# Refining a nanobody against a MerR family regulator

The target is a MerR family transcriptional regulator from Spirochaetales, or possibly one domain of it.

Target sequence: MTYSIGEVEELTGIKAHVLRYWEEVVPGFSPQKDLGGRRTYTQREVEIIFRLKYLINEKKFTAEGAGQQILEESQALEENADLIRQIHEARSELADTYLKLKRLSQACGQSAHTDSSEPQQHSSDA

Starting nanobody, numbered sequentially along the chain: QVQLVESGGGLVQAGGSLRLSCAVSGRTPDTRVVGWFRQAPGKEREFVATIIWKNGFTLYADSVKGRFTISRDTAKNMVFLQMNSLKIEDTALYYCAVGESPEYSGVYGARDYDYWGQGTQVTVSS

Predicted complex (target, then binder):
């Protein structure tokens, strides 16, 4: 869903000329334009505008400082997402390795399956 | 006078879900935001999520984005927080809050909110 500059003014209380200034000074904040040349803002971009408003008005950052703060926050989130992706890849590799070892163990152990009365911490289906 | 009653808290295992409700009585046309904050023992109250009442635009803390969903029922003057994929660090007393100030500077700070509920406890166990 996208928002016009007028809708963003209404949502955020930030005047259009301030929004245009922030586009110039905030890294990574460059709204797309539609076929009619009108600015369109994504939900993420409206969230950034609210964050800028808070940092500038309540925390007394400069516009450039607020933009740098938001950039640093975004980089930290991307690093965490990359770590999560690496964990998922490692889990997949471990699952594949486990299945290969299970097949090899079953091939090697087929002749010794019948088992004792002791409750076992290993599977008796081998 | 605006009064807030939270409900839906409880004990849940990690990975589980809860839905919090906030009944807002005495709401006026001046209501601008209704949101959720939380406070864990020994920590400061932190922003969780908010909804801009006029148009339903939602904002989330980075720590809950993708897992929590704020919604509203304007006919019943209710706000909800659907909490999925709960983590141990989500354990806190959750507060519903209403901001009516025409001069609020943002939505993330507790100072942007004029009325507060007594809170509902959410406890996430491993």
């Amino acid at each position: 869903m996208t928002y016009s500059i007028g809708e963003v003014e209404e949502l955020t209380g930030i005047k259009a000329h301030v929004l245009r200034y922030w586009e110039e000074v905030v890294p990574g904040f460059s709204p797309q334009k539609d076929l009619g040349g009108r600015r369109t803002y994504t939900q993420r971009e409206v969230e950034i505008i609210f964050r800028l408003k808070y940092l500038i008005n309540e925390k007394k950052f400069t516009a450039e400082g607020a933009g740098q703060q938001i950039l640093e926050e975004s980089q930290a989130l991307e690093e965490n997402a990359d770590l999560i992706r690496q964990i998922h890849e490692a889990r997949s590799e471990l699952a594949d390795t486990y299945l290969k070892l299970k097949r090899l163990s079953q091939a090697c152990g087929q002749s010794a399956h019948t088992d004792s009365s002791e409750p076992q911490q290993h599977s008796s289906d081998a | 006078q605006v009064q807030l009653v939270e409900s839906g808290g409880g004990l849940v295992q990690a990975g589980g879900s809860l839905r919090l409700s906030c009944a807002v009585s005495g709401r006026t046309p001046d209501t601008r935001v209704v949101g959720w904050f939380r406070q864990a023992p020994g920590k400061e109250r932190e922003f969780v999520a908010t909804i801009i009442w006029k148009n339903g635009f939602t904002l989330y803390a980075d720590s809950v984005k993708g897992r929590f969903t704020i919604s509203r029922d304007t006919a019943k003057n209710m706000v909800f927080l659907q909490m999925n994929s709960l983590k141990i660090e989500d354990t806190a007393l959750y507060y519903c809050a209403v901001g009516e100030s025409p001069e609020y500077s943002g939505v993330y700070g507790a100072r942007d909110y004029d009325y507060w509920g007594q809170g509902t406890q959410v406890t996430v166990s491993s």

All structures and binding effects here are predicted by computation, not measured.

## Round 1: T31I/S105G

The binder's Thr31, in CDR1, has no stable contact with the target. Its Ser105, in CDR3, lies against target Glu58 and hydrogen-bonds to it. Does T31I/S105G compromise binding relative to the starting sequence?

Prediction: No, it improves it, and this variant becomes the parent sequence.

Ile31 stays clear of the target, and Gly105 only grazes target Tyr54 and Glu58. These contacts don't explain the gain, and neither replacement can be credited alone.

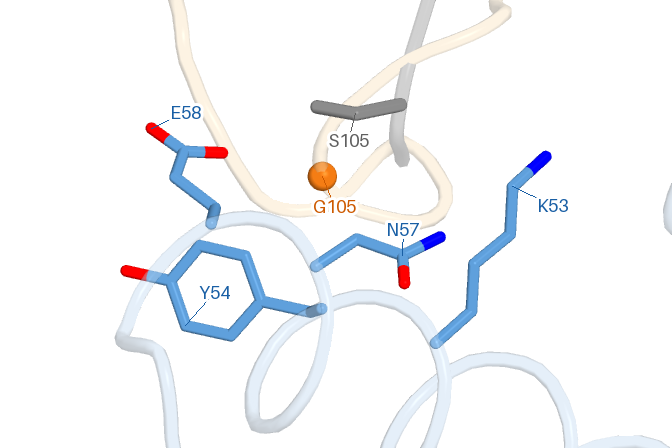
S105G near target Lys53, Tyr54, Asn57 and Glu58, with the old side chain gray, the new one orange and the target's residues blue. The close-ups each come from a single predicted structure, whose polar contacts are dashed; only those that persist from model to model count as bonds in the text.

## Round 2: K54Y

The binder's Lys54, in CDR2, forms a salt bridge with target Glu10. What does K54Y do to binding?

Prediction: Decline. The parent sequence stays.

The new tyrosine finds no steady partner. The likely cost is a charge pair given up with nothing gained in return.

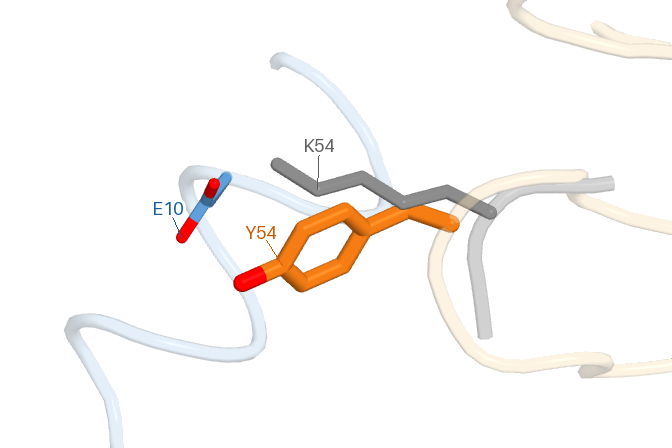
K54Y beside target Glu10.

## Round 3: R32Y

The binder's Arg32, in CDR1, makes no lasting contact with the target. What is R32Y likely to do to binding?

Prediction: Likely enhance it. R32Y joins the parent sequence.

Tyr32 hydrogen-bonds to the backbone of target Leu11, and binder Lys54 now also rests against target Glu10. The rigid ring probably holds its hydroxyl where it can anchor CDR1, which the flexible arginine did not do.

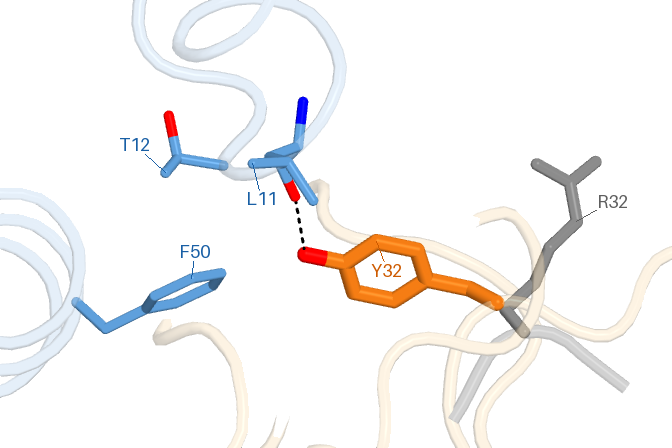
R32Y with target Leu11, Thr12 and Phe50.

## Round 4: G105R

The binder's Gly105 just brushes target Lys53, Asn57 and Glu58. What is the expected effect of G105R?

Prediction: Expected to diminish binding, so glycine stays.

Arg105 makes a backbone hydrogen bond to target Lys53 but no salt bridge with Glu58. A long, positive side chain may sit awkwardly so near a lysine.

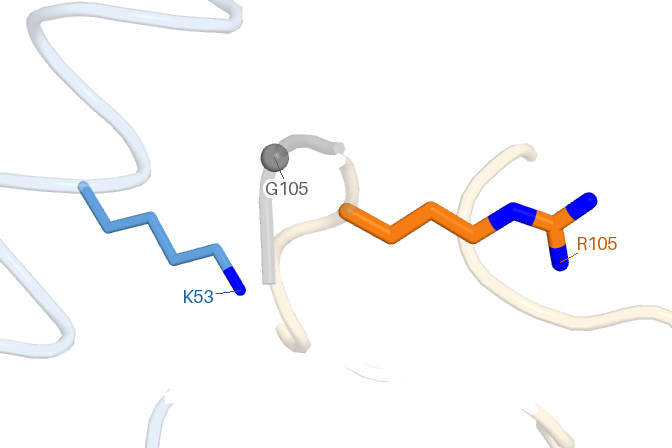
G105R near target Lys53, with the old binder laid onto the new pose.

## Round 5: N55R/F57Q

In the binder's CDR2, Asn55 leans on target Leu11, while Phe57 nestles among target Tyr3, Leu11, Gln43, Val46, Glu47 and Phe50. Does N55R/F57Q compromise binding relative to the parent sequence?

Prediction: Yes, severely. The pair is dropped.

The variant has no reliable modelled position on the target. Putting polar glutamine into a largely hydrophobic pocket is a plausible cause, though the arginine may contribute.

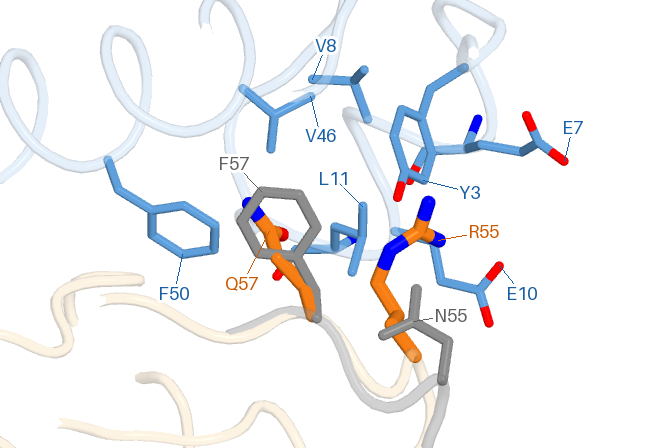
N55R/F57Q laid onto the earlier pose, near target Glu7, Leu11, Val46 and Phe50.

## Round 6: I52F/F57G

The binder's Ile52, also in CDR2, touches target Leu11 and Phe50, beside the pocket that holds binder Phe57. What verdict describes the effect of I52F/F57G on binding?

Prediction: Collapse. The parent sequence is unchanged.

No convincing complex emerges. Glycine would leave the pocket empty, and a ring at position 52 may crowd its neighbours, but the two effects can't be separated.

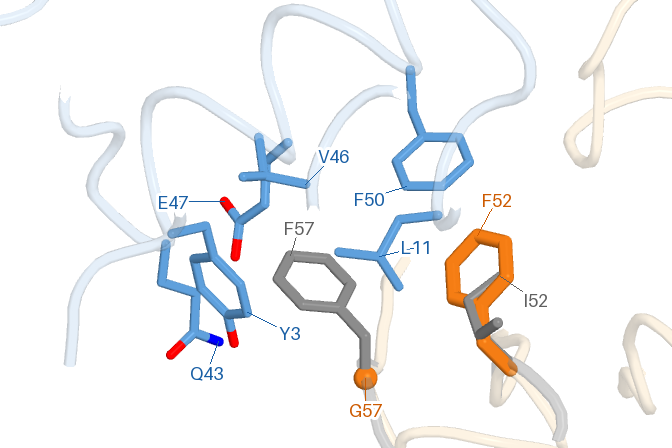
I52F/F57G laid onto the earlier pose, around target Tyr3, Leu11, Val46 and Phe50.

## Round 7: Y108N

The binder's Tyr108, in CDR3, lies across target Phe50, Arg51 and Tyr54. What is Y108N likely to do to binding?

Prediction: Likely diminish it greatly, so tyrosine stays.

This replacement alone leaves the binder's placement uncertain. Asparagine is probably too small and polar to cover the target's aromatic rings as tyrosine does.

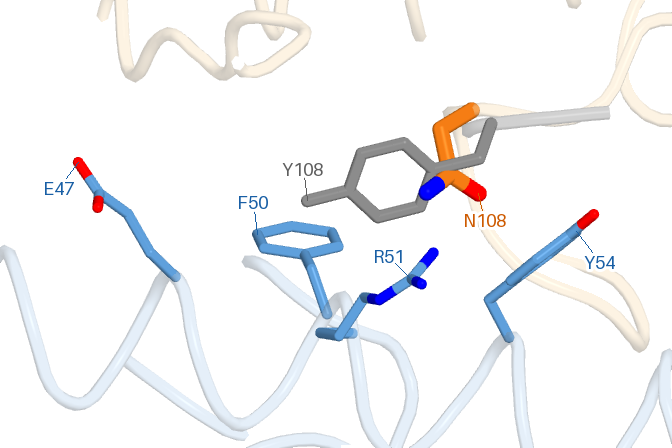
Y108N laid onto the earlier pose, facing target Glu47, Phe50, Arg51 and Tyr54.

## Round 8: F57W/G105N

The binder's Phe57 fills the pocket around target Leu11, Val46 and Phe50, while its Gly105 skims the target near Asn57. What effect should we expect from F57W/G105N?

Prediction: Expected to diminish binding sharply. Neither replacement is kept.

The modelled arrangement is too uncertain to read contacts from. Tryptophan is aromatic but may be too large for the pocket. Asparagine could also be disturbing CDR3.

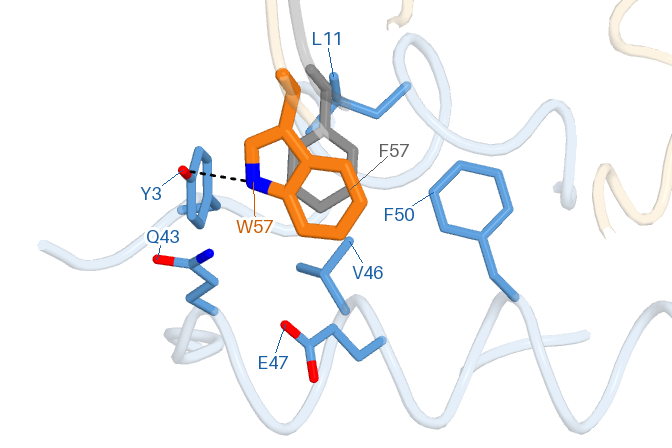
F57W among target Tyr3, Leu11, Gln43, Val46, Glu47 and Phe50.

## Round 9: Y32D/Y108A

The binder's Tyr32 hydrogen-bonds to the backbone of target Leu11, and its Tyr108 covers target Phe50, Arg51 and Tyr54. Does Y32D/Y108A compromise binding relative to the parent sequence?

Prediction: Yes, heavily. Both tyrosines stay.

The binder settles into no clear orientation. Aspartate probably cannot reach the Leu11 backbone, and alanine would leave the aromatic patch bare. Round 7 suggests that losing the ring at position 108 could be enough.

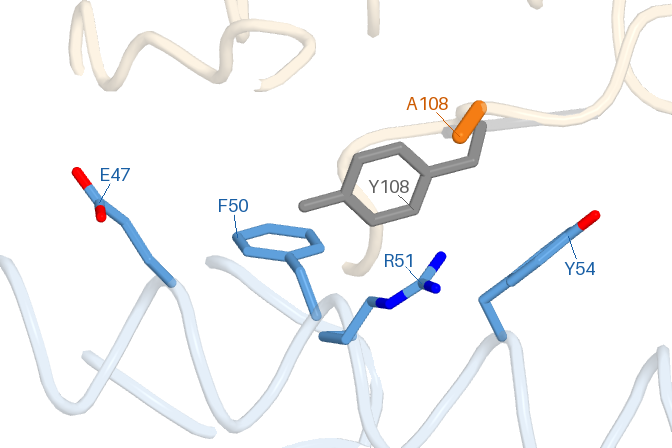
Y108A laid onto the earlier pose, opposite target Phe50, Arg51 and Tyr54.

## Round 10: R111L

The binder's Arg111, in CDR3, has only a glancing contact with target Glu58. What is the binding consequence of R111L?

Prediction: Negligible. The parent sequence keeps its arginine.

Leu111 has no consistent contact with the target. In this parent sequence, the arginine seems to contribute too little to be missed.

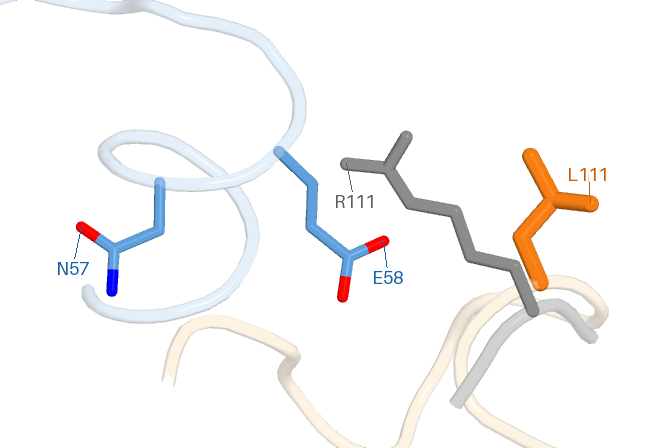
R111L near target Asn57 and Glu58.

## Round 11: E100L/G105S

In the binder's CDR3, Glu100 has no regular partner on the target, and Gly105 lightly touches target Lys53, Asn57 and Glu58. What is E100L/G105S likely to do to binding?

Prediction: Likely little or nothing. The pair is not carried forward.

Leu100 remains out of contact and Ser105 rests on target Glu58, while binder Asp62 loses touch with target Leu77. Serine appears tolerated, which cautions against crediting glycine for the predicted gain in round 1.

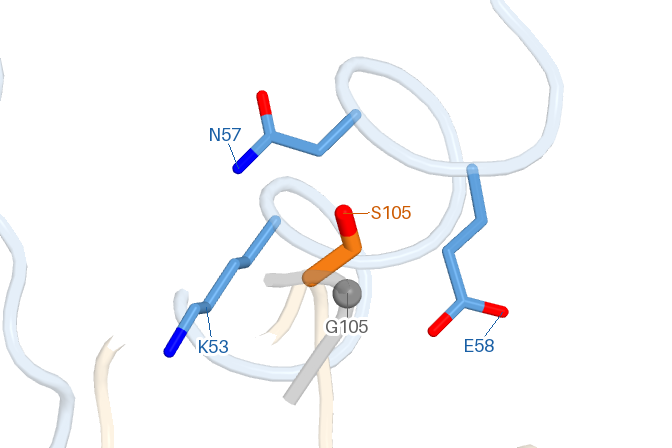
G105S beside target Lys53, Asn57 and Glu58.

## Round 12: K54Y/N55K

The binder's Lys54 lies against target Glu10 and forms a salt bridge with it, while binder Asn55 touches target Leu11. What is the expected effect of K54Y/N55K?

Prediction: Expected to enhance binding. This becomes the parent sequence.

The binder's Tyr54 now spreads over target Glu7, Glu10 and Leu11, and its Lys55 rests on Glu7 and forms a salt bridge. Binder Tyr32 also settles against Leu11. A backbone hydrogen bond to target Lys53 shifts from binder Pro102 to Glu103, and binder Asp62 leaves target Leu77.

Why does K54Y fare differently than in round 2? Plausibly, Lys55 keeps a positive charge on this acidic helix while the ring adds packing. Binder Tyr32, absent in round 2, may also help.

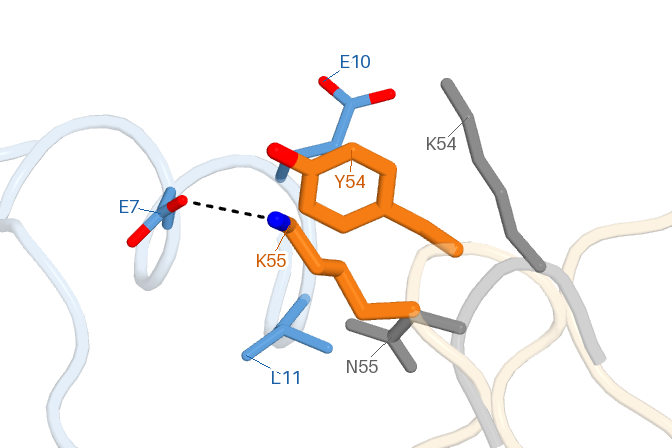
K54Y/N55K against target Glu7, Glu10 and Leu11.

## Round 13: K55N/A110R

The binder's Lys55 pairs with target Glu7, while its Ala110, in CDR3, makes no steady contact. Does K55N/A110R compromise binding relative to the parent sequence?

Prediction: Yes, drastically. The parent sequence stands.

No dependable complex is predicted. As in round 2, neither binder position 54 nor 55 offers the acidic helix a positive charge. That may explain the decline, though Arg110 could share the blame.

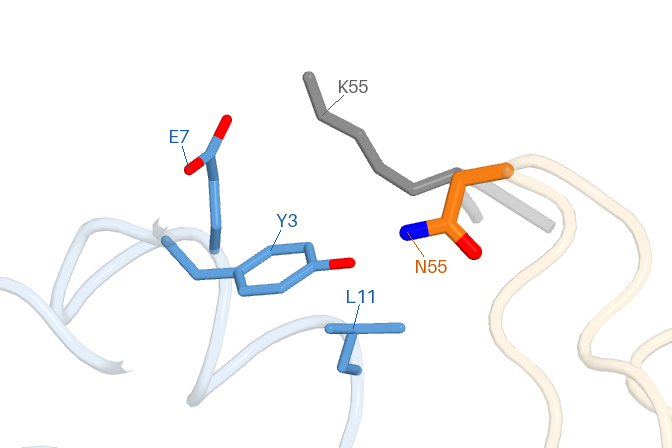
K55N near target Tyr3, Glu7 and Leu11.

## Round 14: I52R

The binder's Ile52 sits against target Leu11 and Phe50. Which verdict sums up the effect of I52R on binding?

Prediction: Collapse. Isoleucine stays.

The binder no longer takes up a well-defined position. Arginine would probably force a long, charged side chain into a hydrophobic spot suited to a compact one.

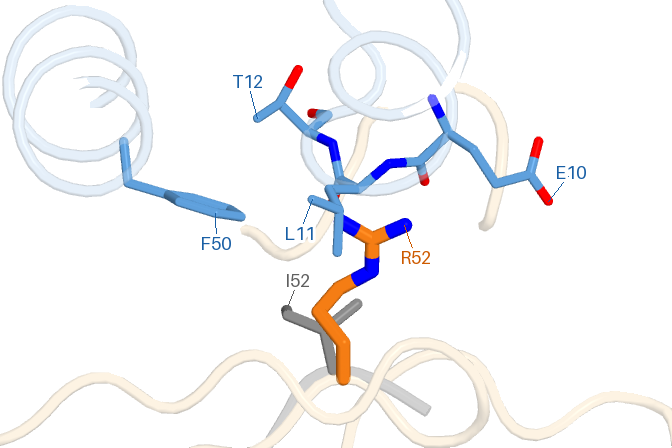
I52R laid onto the earlier pose, near target Glu10, Leu11, Thr12 and Phe50.

## Round 15: Y54E/Y108D

The binder's Tyr54 covers target Glu7, Glu10 and Leu11. Its Tyr108 lies on target Phe50 and the target's own Tyr54. What is Y54E/Y108D likely to do to binding?

Prediction: Likely diminish it greatly. Neither replacement is kept.

The predicted placement is again unreliable. Glutamate would face like charges on the target, and aspartate would put a charge against aromatic rings. Either could be responsible.

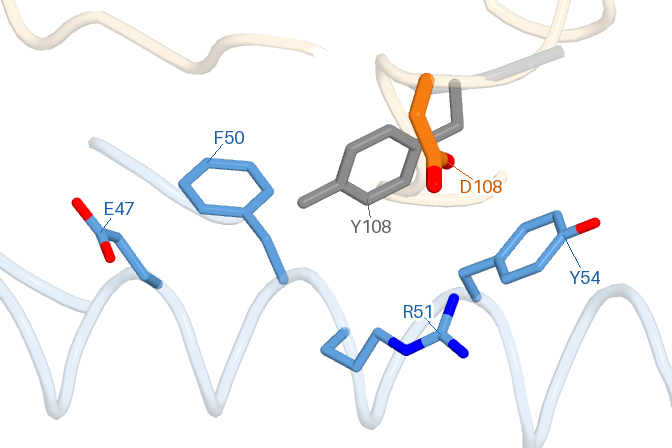
Y108D laid onto the earlier pose, facing target Glu47, Phe50, Arg51 and Tyr54.

## The final design

The best design comes from round 12 and carries T31I/R32Y/K54Y/N55K/S105G. It is predicted to bind far better than the starting nanobody, with a confidently modelled interface.

Final sequence: QVQLVESGGGLVQAGGSLRLSCAVSGRTPDIYVVGWFRQAPGKEREFVATIIWYKGFTLYADSVKGRFTISRDTAKNMVFLQMNSLKIEDTALYYCAVGESPEYGGVYGARDYDYWGQGTQVTVSS

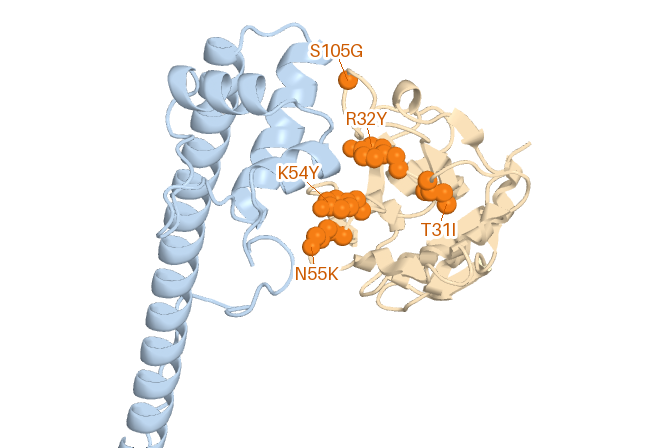
The whole final complex, with the target pale blue, the binder pale orange and side chains that differ from the start as orange spheres.

## What this target wants from a binder

The predictions favor hydrophobic cover over target Leu11 and Phe50. On the binder, that means a compact nonpolar residue at Ile52, a phenyl ring at Phe57 and an aromatic at Tyr108. Positions 52 and 108 are each sensitive to a single replacement, whereas Phe57 was only changed alongside other residues. Binder Leu59 and Val107 also touch Phe50 but are untested.

Along the target helix bearing Glu7, Glu10 and Leu11, the predictions favor rings paired with a positive charge. Binder Tyr32 reaches the Leu11 backbone, binder Tyr54 packs along the helix, and binder Lys55 pairs with Glu7.

The CDR3 edge near target Glu58 looks more forgiving, with glycine or serine preferred to arginine at binder position 105. Binder Arg111 forms a salt bridge with Glu58 in the final model, though replacing it earlier made little predicted difference.

The predictions argue against charge at binder position 52, small or polar residues at 108, and leaving both 54 and 55 without a positive charge. More tentatively, they also discourage shrinking, enlarging or adding polarity to the side chain at 57.